Engineer: What are we starting from, and how does it sit? The target is a bacterial DUF4351 domain-containing protein, possibly just one domain of it, and the binder is an antibody Fv.

Target: MRYVTSVERIGYARGHQEGLAEGWRVEAVALVRKLLQRRVGMLPPVLDQRLEALSVDEFEALSEALLDFSALGDLEQWLAQP

Starting design: VH: QVQLQESGPGLVKPSETLSLTCTVSGGSISNVLQLWGWIRQPPGKGLEWIGSILVTGDTFYNPSLKSRVTISVDTSKNQFSLKMNSMTAADTAVYYCARSDFPKVEETGRRVGSLFDYWGQGTLVTVSS VL: QSALTQPPSVSGAPGQRVAISCTGSSANIGAGYYVHWYQQLPRTAPKLLIYGGIYRPSGVPDRFSGSQSGTSASLVITGLQPEDEADYFCQSYLSSVPQYVFGTGTKVTVL

Here is the predicted structure of the unmutated complex.
């Protein structure tokens, strides 16, 4: 039997992932927030909200950039870029 | 292929400090979203997360062990280490180093929560006089 | 503090179905955190078996499947094989970061 269970799995996987989408973001954002707080201090609520709204690609880029942050202005400048 | 290998003494006297090192090969300690952790397993028992360290040097510890544990990283040697003070017989266990990551699901392109994707082989540490 | 509870053991004959529960709380699985499963063969390190609740890494047979809903998760083994005799651990996350929690572990015995 040649059966395309991969197509059925893709549809099932997408439904499962969407139901749990917030789980991974909450986990990863909380990690990066803690790192940022250690490097730049307490985050103002507006920047904290911006952090939670980042795309996956933006979030990964931030995770690399924060290695060089030393002040809140570094985060503000990074977030202001297109 | 990332590989992790524990090294250190297999025997520690009561009240002394355990010191273990994990050497990473086939990859590097460089990504801030990867955590490098220590997990232990007493003989015949379950898994207990001890703590983890980031490339930045920032550490996270199991609250029940935090007062006795120090984890450090040396990126130039591609190593991270565990020190655990005041060892007792209850600390006899297999000690694993492991990497955790947020992997992408191939089917959806989305990430899932952090998990331990690479483990060392484990090293038995016996606390005995 | 917030444990993931698993049955201590389950057993089945070759070819049968066994299921392993992982019972959590609103602080972990119930908060929407993914559940991962590890297989630990005798005298070896744990190895990732199921991730993100339902996904199999490359090389894991399709007789292993996972699910999660509400505050709990389940690992199912169909067509049980002698080599499936091992310890199985679920793992998730607490709302405080980072704090990993492992389940209490389940020994699967193949009769």
């Amino acid at each position: 039997m040649r059966y395309v269970t991969s197509v059925e799995r893709i549809g099932y996987a997408r439904g499962h992932q969407e139901g749990l989408a917030e789980g991974w973001r909450v986990e990863a954002v909380a990690l990066v927030r803690k790192l940022l707080q250690r490097r730049v201090g307490m985050l103002p609520p507006v920047l904290d909200q911006r952090l939670e709204a980042l795309s996956v690609d933006e979030f990964e880029a931030l995770s690399e950039a924060l290695l060089d942050f030393s002040a809140l202005g570094d985060l503000e400048q990074w977030l202001a870029q297109p | 292929q990332v590989q992790l290998q524990e090294s250190g003494p297999g025997l520690v006297k009561p009240s002394e400090t355990l010191s273990l090192t994990c050497t990473v090969s086939g990859g590097s300690i460089s990504n801030v979203l990867q955590l490098w952790g220590w997990i232990r397993q007493p003989p015949g028992k379950g898994l207990e997360w001890i703590g983890s360290i980031l490339v930045t040097g920032d550490t996270f510890y199991n609250p029940s062990l935090k007062s006795r544990v120090t984890i450090s990283v040396d990126t130039s040697k591609n190593q991270f280490s565990l020190k655990m003070n005041s060892m007792t017989a209850a600390d006899t266990a297999v000690y694993y180093c492991a990497r955790s990551d947020f992997p992408k699901v191939e089917e959806t392109g989305r990430r899932v929560g952090s998990l331990f994707d690479y483990w060392g082989q484990g090293t038995l540490v016996t606390v005995s006089s | 503090q917030s444990a993931l509870t698993q049955p201590p053991s389950v057993s089945g004959a070759p070819g049968q179905r066994v299921a392993i529960s992982c019972t959590g709380s609103s602080a972990n699985i119930g908060a929407g955190y993914y559940v991962h499963w590890y297989q630990q063969l005798p005298r070896t390190a744990p190895k990732l078996l199921i991730y993100g609740g339902i996904y199999r890494p490359s090389g894991v047979p399709d007789r292993f499947s996972g699910s999660q809903s509400g505050t709990s998760a389940s690992l199912v083994i169909t067509g049980l094989q002698p080599e499936d005799e091992a310890d199985y651990f679920c793992q998730s996350y607490l709302s405080s970061v980072p704090q990993y929690v492992f389940g209490t572990g389940t020994k699967v015995t193949v009769l």

Analyst: All structures and binding outcomes here are computed predictions, not measurements. HC and LC mark the binder's heavy and light chains, each numbered sequentially, and residues without either prefix are the target's.

The Fv sits against a largely helical surface. HC L54 and HC F60 cover target L31, while HC D58 forms a salt bridge with R38. HC F102, HC S114 and LC Y93 gather around E27, and the second LC loop lies along Y12, A13 and H16.

Engineer: What comes of HC R to Y at position 111, LC Y to H at position 33 and LC Y to F at position 34?

Analyst: HC R111 rests on W24 and pairs with E60. LC Y33 touches G23, V26 and E27, and LC Y34 contacts L20 and hydrogen-bonds to Q17. Predicted binding is improved, and this becomes the working design. HC Y111 lies against W24, V56, F59 and E60, hydrogen-bonding to the last. LC H33 bonds to the G23 backbone, and LC F34 keeps L20 but loses the Q17 bond. Broader aromatic packing plausibly helps, though no edit is isolated.

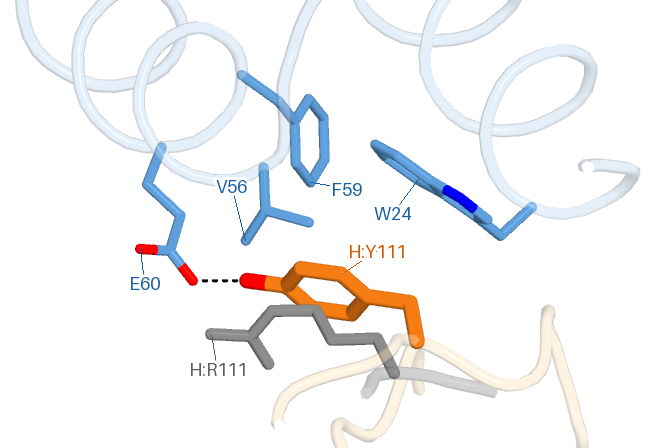
HC R to Y at position 111, with the old side chain gray, the new one orange, and target W24, V56, F59 and E60 blue. Throughout, dashed lines are the polar contacts of just the one model drawn; the text follows the consensus of the predictions, so the two can differ.

Engineer: How about HC F to T at position 102, HC L to Y at position 115 and LC Y to S at position 55?

Analyst: HC F102 contacts E27, A28 and F59, HC L115 meets Y3, and LC Y55 meets T5. Predicted affinity decreases sharply. The variant has no reliable placement, so blaming the loss of two aromatic rings is only an inference.

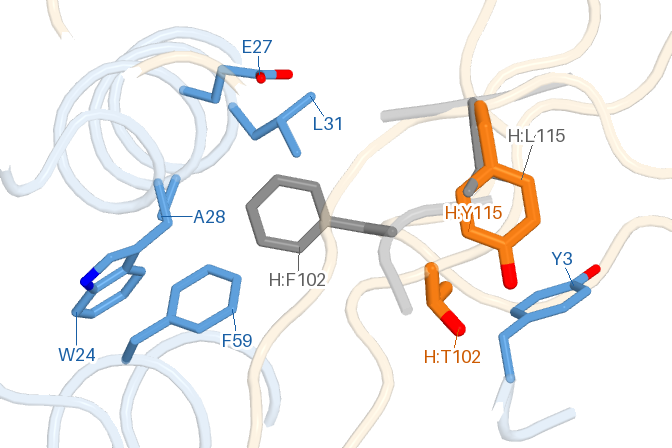
HC F to T at position 102 and L to Y at position 115, overlaid on the earlier pose beside target Y3, W24, E27, A28, L31 and F59.

Engineer: And HC P to Y at position 103, HC S to N at position 114 and LC A to T at position 31?

Analyst: HC P103 leans on Y3, HC S114 hydrogen-bonds to E27 through backbone and side chain, and LC A31 grazes G23. This set is expected to reduce affinity greatly. Its binding geometry is uncertain, but larger side chains may distort the third HC loop.

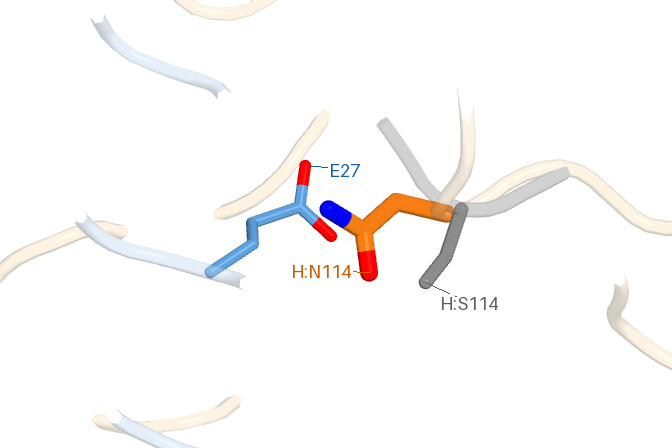
HC S to N at position 114, overlaid on the earlier pose beside target E27.

Engineer: What about HC S to A at position 100 with HC S to V at position 114?

Analyst: HC S100 has no consistent target contact, and HC S114 has those two bonds to E27. The modelled interface improves, so both edits join the working design. HC A100 stays clear of the target, HC V114 keeps just the backbone bond, and HC F102 now reaches W24. The serine's side-chain bond seems dispensable, and the pair may help the loop settle.

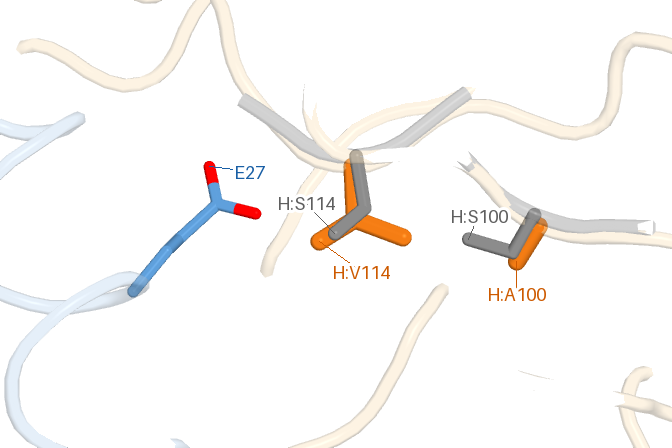
HC S to V at position 114 and S to A at position 100, with target E27.

Engineer: Suppose we take HC R to E at position 110, LC Y to F at position 93 and LC P to E at position 98?

Analyst: HC R110 lies against Q17 and LC Y93 against E27, while LC P98 has no regular partner. Predicted binding is reduced. LC E98 gains a salt bridge with R33 and LC F93 retains E27, but HC E110 leaves Q17. Losing the arginine or the hydroxyl may outweigh the new bridge.

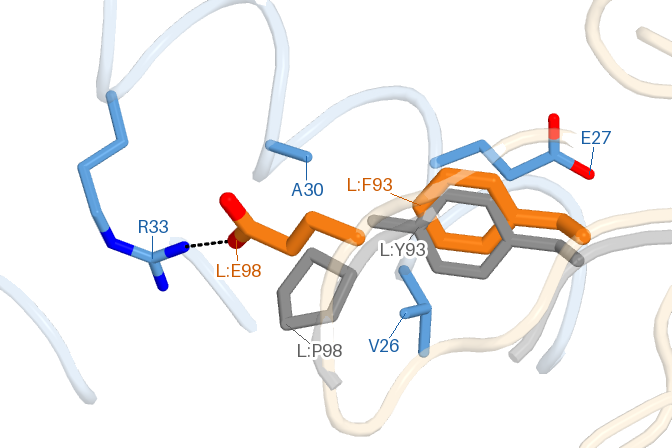
LC Y to F at position 93 and P to E at position 98, with target V26, E27, A30 and R33.

Engineer: And just HC R to E at position 110 with LC Y to F at position 93?

Analyst: The old residues again touch Q17 and E27. Predicted affinity decreases steeply. Both contacts survive, so they don't explain the drop. The milder loss in the previous variant suggests that LC E98 helps in this background.

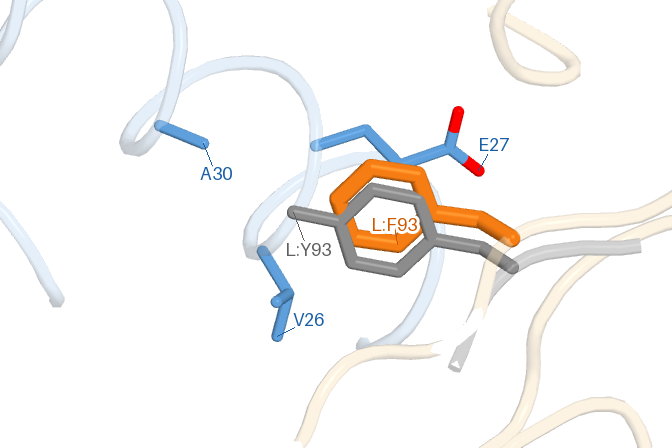
LC Y to F at position 93, with target V26, E27 and A30.

Engineer: What if those two edits come with LC L to E at position 94?

Analyst: Unlike the other two, LC L94 makes no lasting target contact. Predicted binding is again far below the working design's. The Q17 and E27 contacts remain and HC V32 gains S63, but LC E94 finds no partner. Extra negative charge alone apparently doesn't compensate.

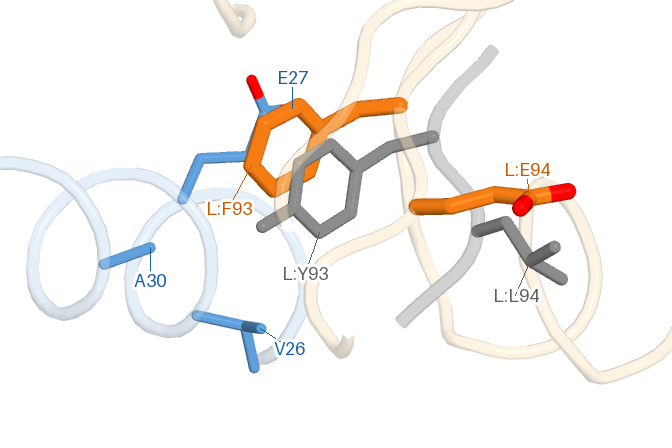
LC Y to F at position 93 and L to E at position 94, with target V26, E27 and A30.

Engineer: How does HC L to F at position 35 fare with LC Y to F at position 93?

Analyst: HC L35 touches L31, and LC Y93 touches E27. The modelled interface deteriorates badly, leaving no dependable pose. Added bulk or the missing hydroxyl could be responsible.

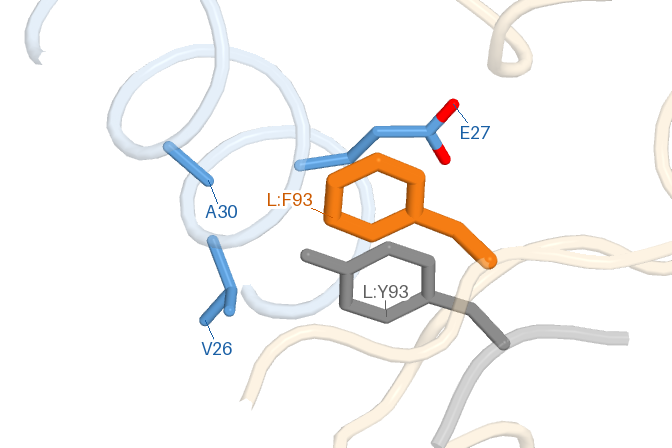
LC Y to F at position 93, near target V26, E27 and A30.

Engineer: What of HC P to K at position 103, HC K to F at position 104 and HC R to L at position 110?

Analyst: HC P103 contacts Y3, HC K104 forms a salt bridge with E60, and HC R110 meets Q17. The combination is expected to reduce affinity. HC L110 keeps Q17, but HC K103 loses Y3 and HC F104 only brushes E60. The lost bridge and proline contact are plausible costs.

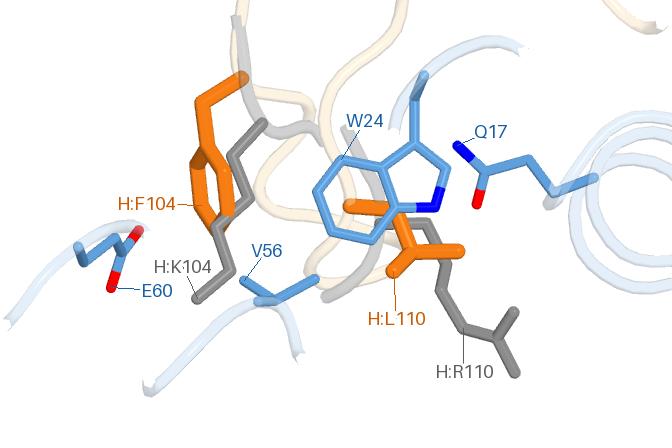
HC R to L at position 110 and K to F at position 104, with target Q17, W24, V56 and E60.

Engineer: And HC F to L at position 60 with LC A to R at position 31?

Analyst: HC F60 spans L31 and K34, and LC A31 skims G23. Predicted affinity decreases. LC R31 pairs with E22, but HC L60 holds only K34, and HC F102 loses W24. The salt bridge probably cannot repay the missing hydrophobic packing.

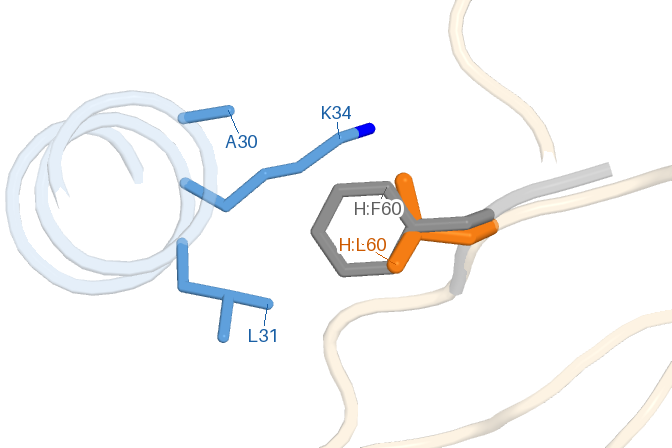
HC F to L at position 60, with target A30, L31 and K34.

Engineer: What happens on combining HC L to F at position 35, HC R to E at position 110 and LC Y to F at position 93?

Analyst: The originals meet L31, Q17 and E27, respectively. Predicted binding is greatly reduced. All three contacts persist, and LC F93 adds A30. HC D58 trades K34 for target L35 and R39, while HC L33 loses S63 and HC T56 loses target L35. These mixed shifts offer no clear cause.

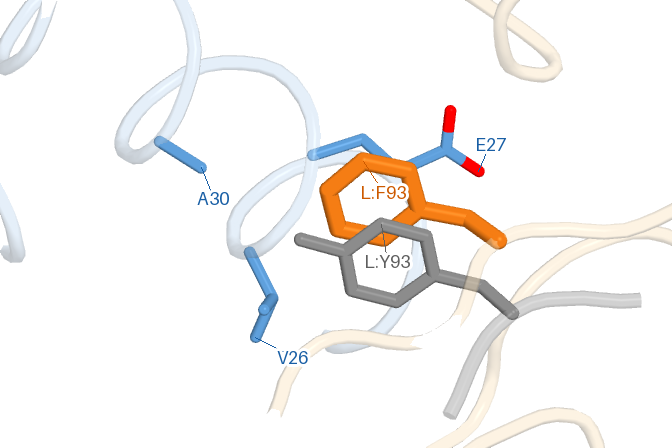
LC Y to F at position 93, beside target V26, E27 and A30.

Engineer: How about HC P to V at position 103, HC G to E at position 113 and LC G to T at position 32?

Analyst: HC P103 rests on Y3, HC G113 grazes E27, and LC G32 grazes L20 and G23. Predicted affinity falls a long way, and the variant cannot be placed with confidence. The glycine sites may lack room for side chains, and a glutamate could repel E27.

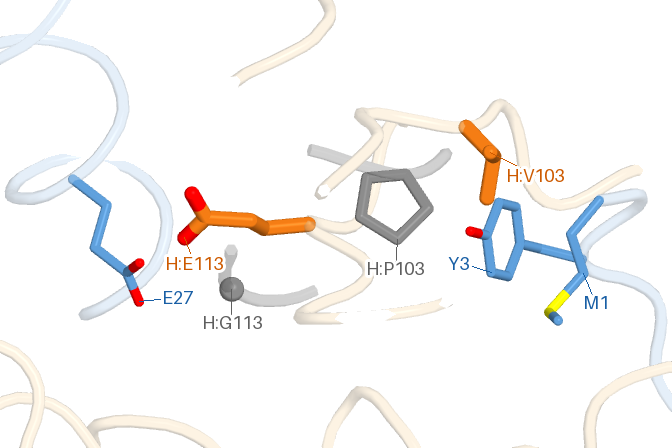
HC G to E at position 113 and P to V at position 103, overlaid on the earlier pose beside target M1, Y3 and E27.

Engineer: And HC V to F at position 32 with HC V to N at position 114?

Analyst: HC V32 touches target L35, and HC V114 makes the backbone bond to E27. The modelled interface deteriorates severely, with no trustworthy pose. Both variants carrying HC N114 fare poorly, which casts suspicion on it, though the phenylalanine could also crowd the target.

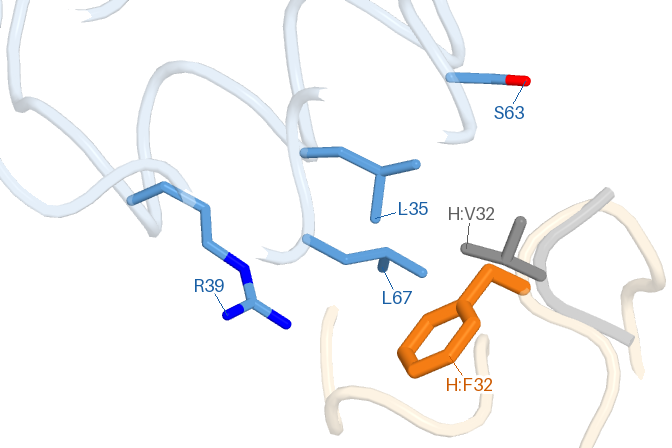
HC V to F at position 32, with target L35, R39, S63 and L67.

Engineer: What about HC I to M at position 29, HC V to Y at position 55 and LC P to E at position 98?

Analyst: None of the old residues consistently touches the target. Predicted affinity increases, and this becomes the working design. HC M29 makes no stable contact, HC Y55 brushes L67, and LC E98 brushes A30. HC D58 gains target L35 and a salt bridge with R39, and HC V32 takes over S63 from HC L33, while HC L35 and HC T56 each lose a leucine contact. The benefit may be indirect, but HC D58 gains the same contacts in a losing variant, so they aren't a sufficient explanation.

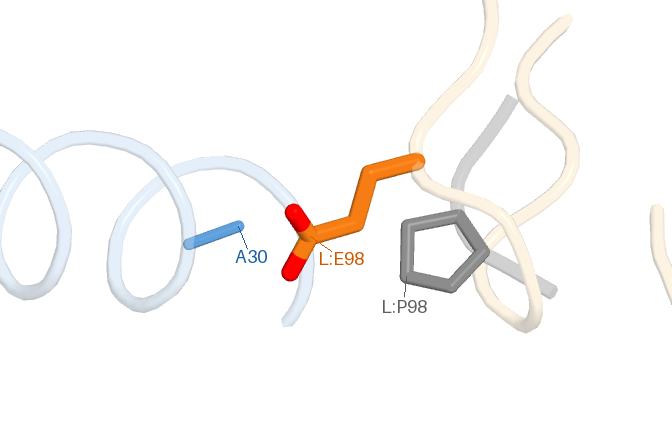
LC P to E at position 98, with target A30.

Engineer: What comes of HC L to Y at position 33, HC F to E at position 60 and LC I to Y at position 54?

Analyst: HC L33 meets F59, HC F60 covers L31 and K34, and LC I54 sits among Y12, A13 and H16. These edits are expected to reduce affinity greatly, and no clear pose emerges. The tyrosines may be too large, and glutamate would poorly suit the hydrophobic L31.

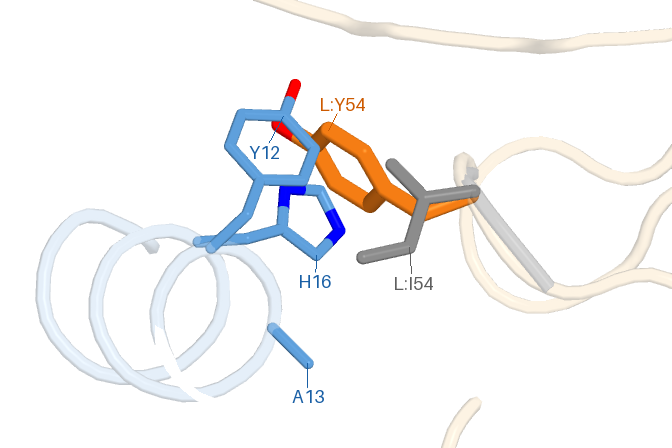
LC I to Y at position 54, overlaid on the earlier pose beside target Y12, A13 and H16.

Engineer: Which design comes out best overall?

Analyst: The one carrying HC M29, HC Y55, HC A100, HC Y111, HC V114, LC H33, LC F34 and LC E98. Its predicted binding is far better than the starting design's, and its interface is modelled with confidence.

Final design: VH: QVQLQESGPGLVKPSETLSLTCTVSGGSMSNVLQLWGWIRQPPGKGLEWIGSILYTGDTFYNPSLKSRVTISVDTSKNQFSLKMNSMTAADTAVYYCARADFPKVEETGRYVGVLFDYWGQGTLVTVSS VL: QSALTQPPSVSGAPGQRVAISCTGSSANIGAGHFVHWYQQLPRTAPKLLIYGGIYRPSGVPDRFSGSQSGTSASLVITGLQPEDEADYFCQSYLSSVEQYVFGTGTKVTVL

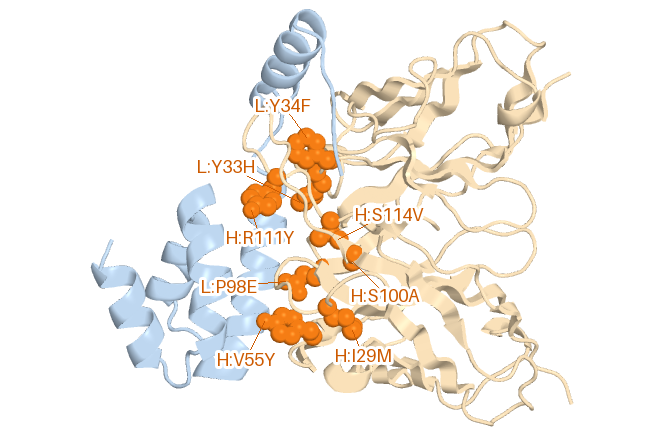
The whole final complex, with the target pale blue, the binder pale orange, and side chains that differ from the start as orange spheres.

Engineer: So what does this target want from a binder?

Analyst: The predictions favor aromatic cover for its hydrophobic patches: HC Y111 on W24, V56 and F59, HC F102 on A28 and F59, HC F60 on L31, and LC F34 on L20. They also favor complementary charges, with HC D58 facing R38 and R39 and HC K104 facing E60. Backbone hydrogen bonds link HC V114 to E27 and LC H33 to G23.

Because edits come in groups, the cautions are tentative. The predictions favor keeping HC P103, HC R110, LC Y93, HC G113 and LC G32. They disfavor asparagine at HC 114, and aromatic rings in place of the aliphatic side chains at HC 32, HC 33, HC 35 and LC 54. A new salt bridge that comes with lost packing is no guarantee of better predicted binding.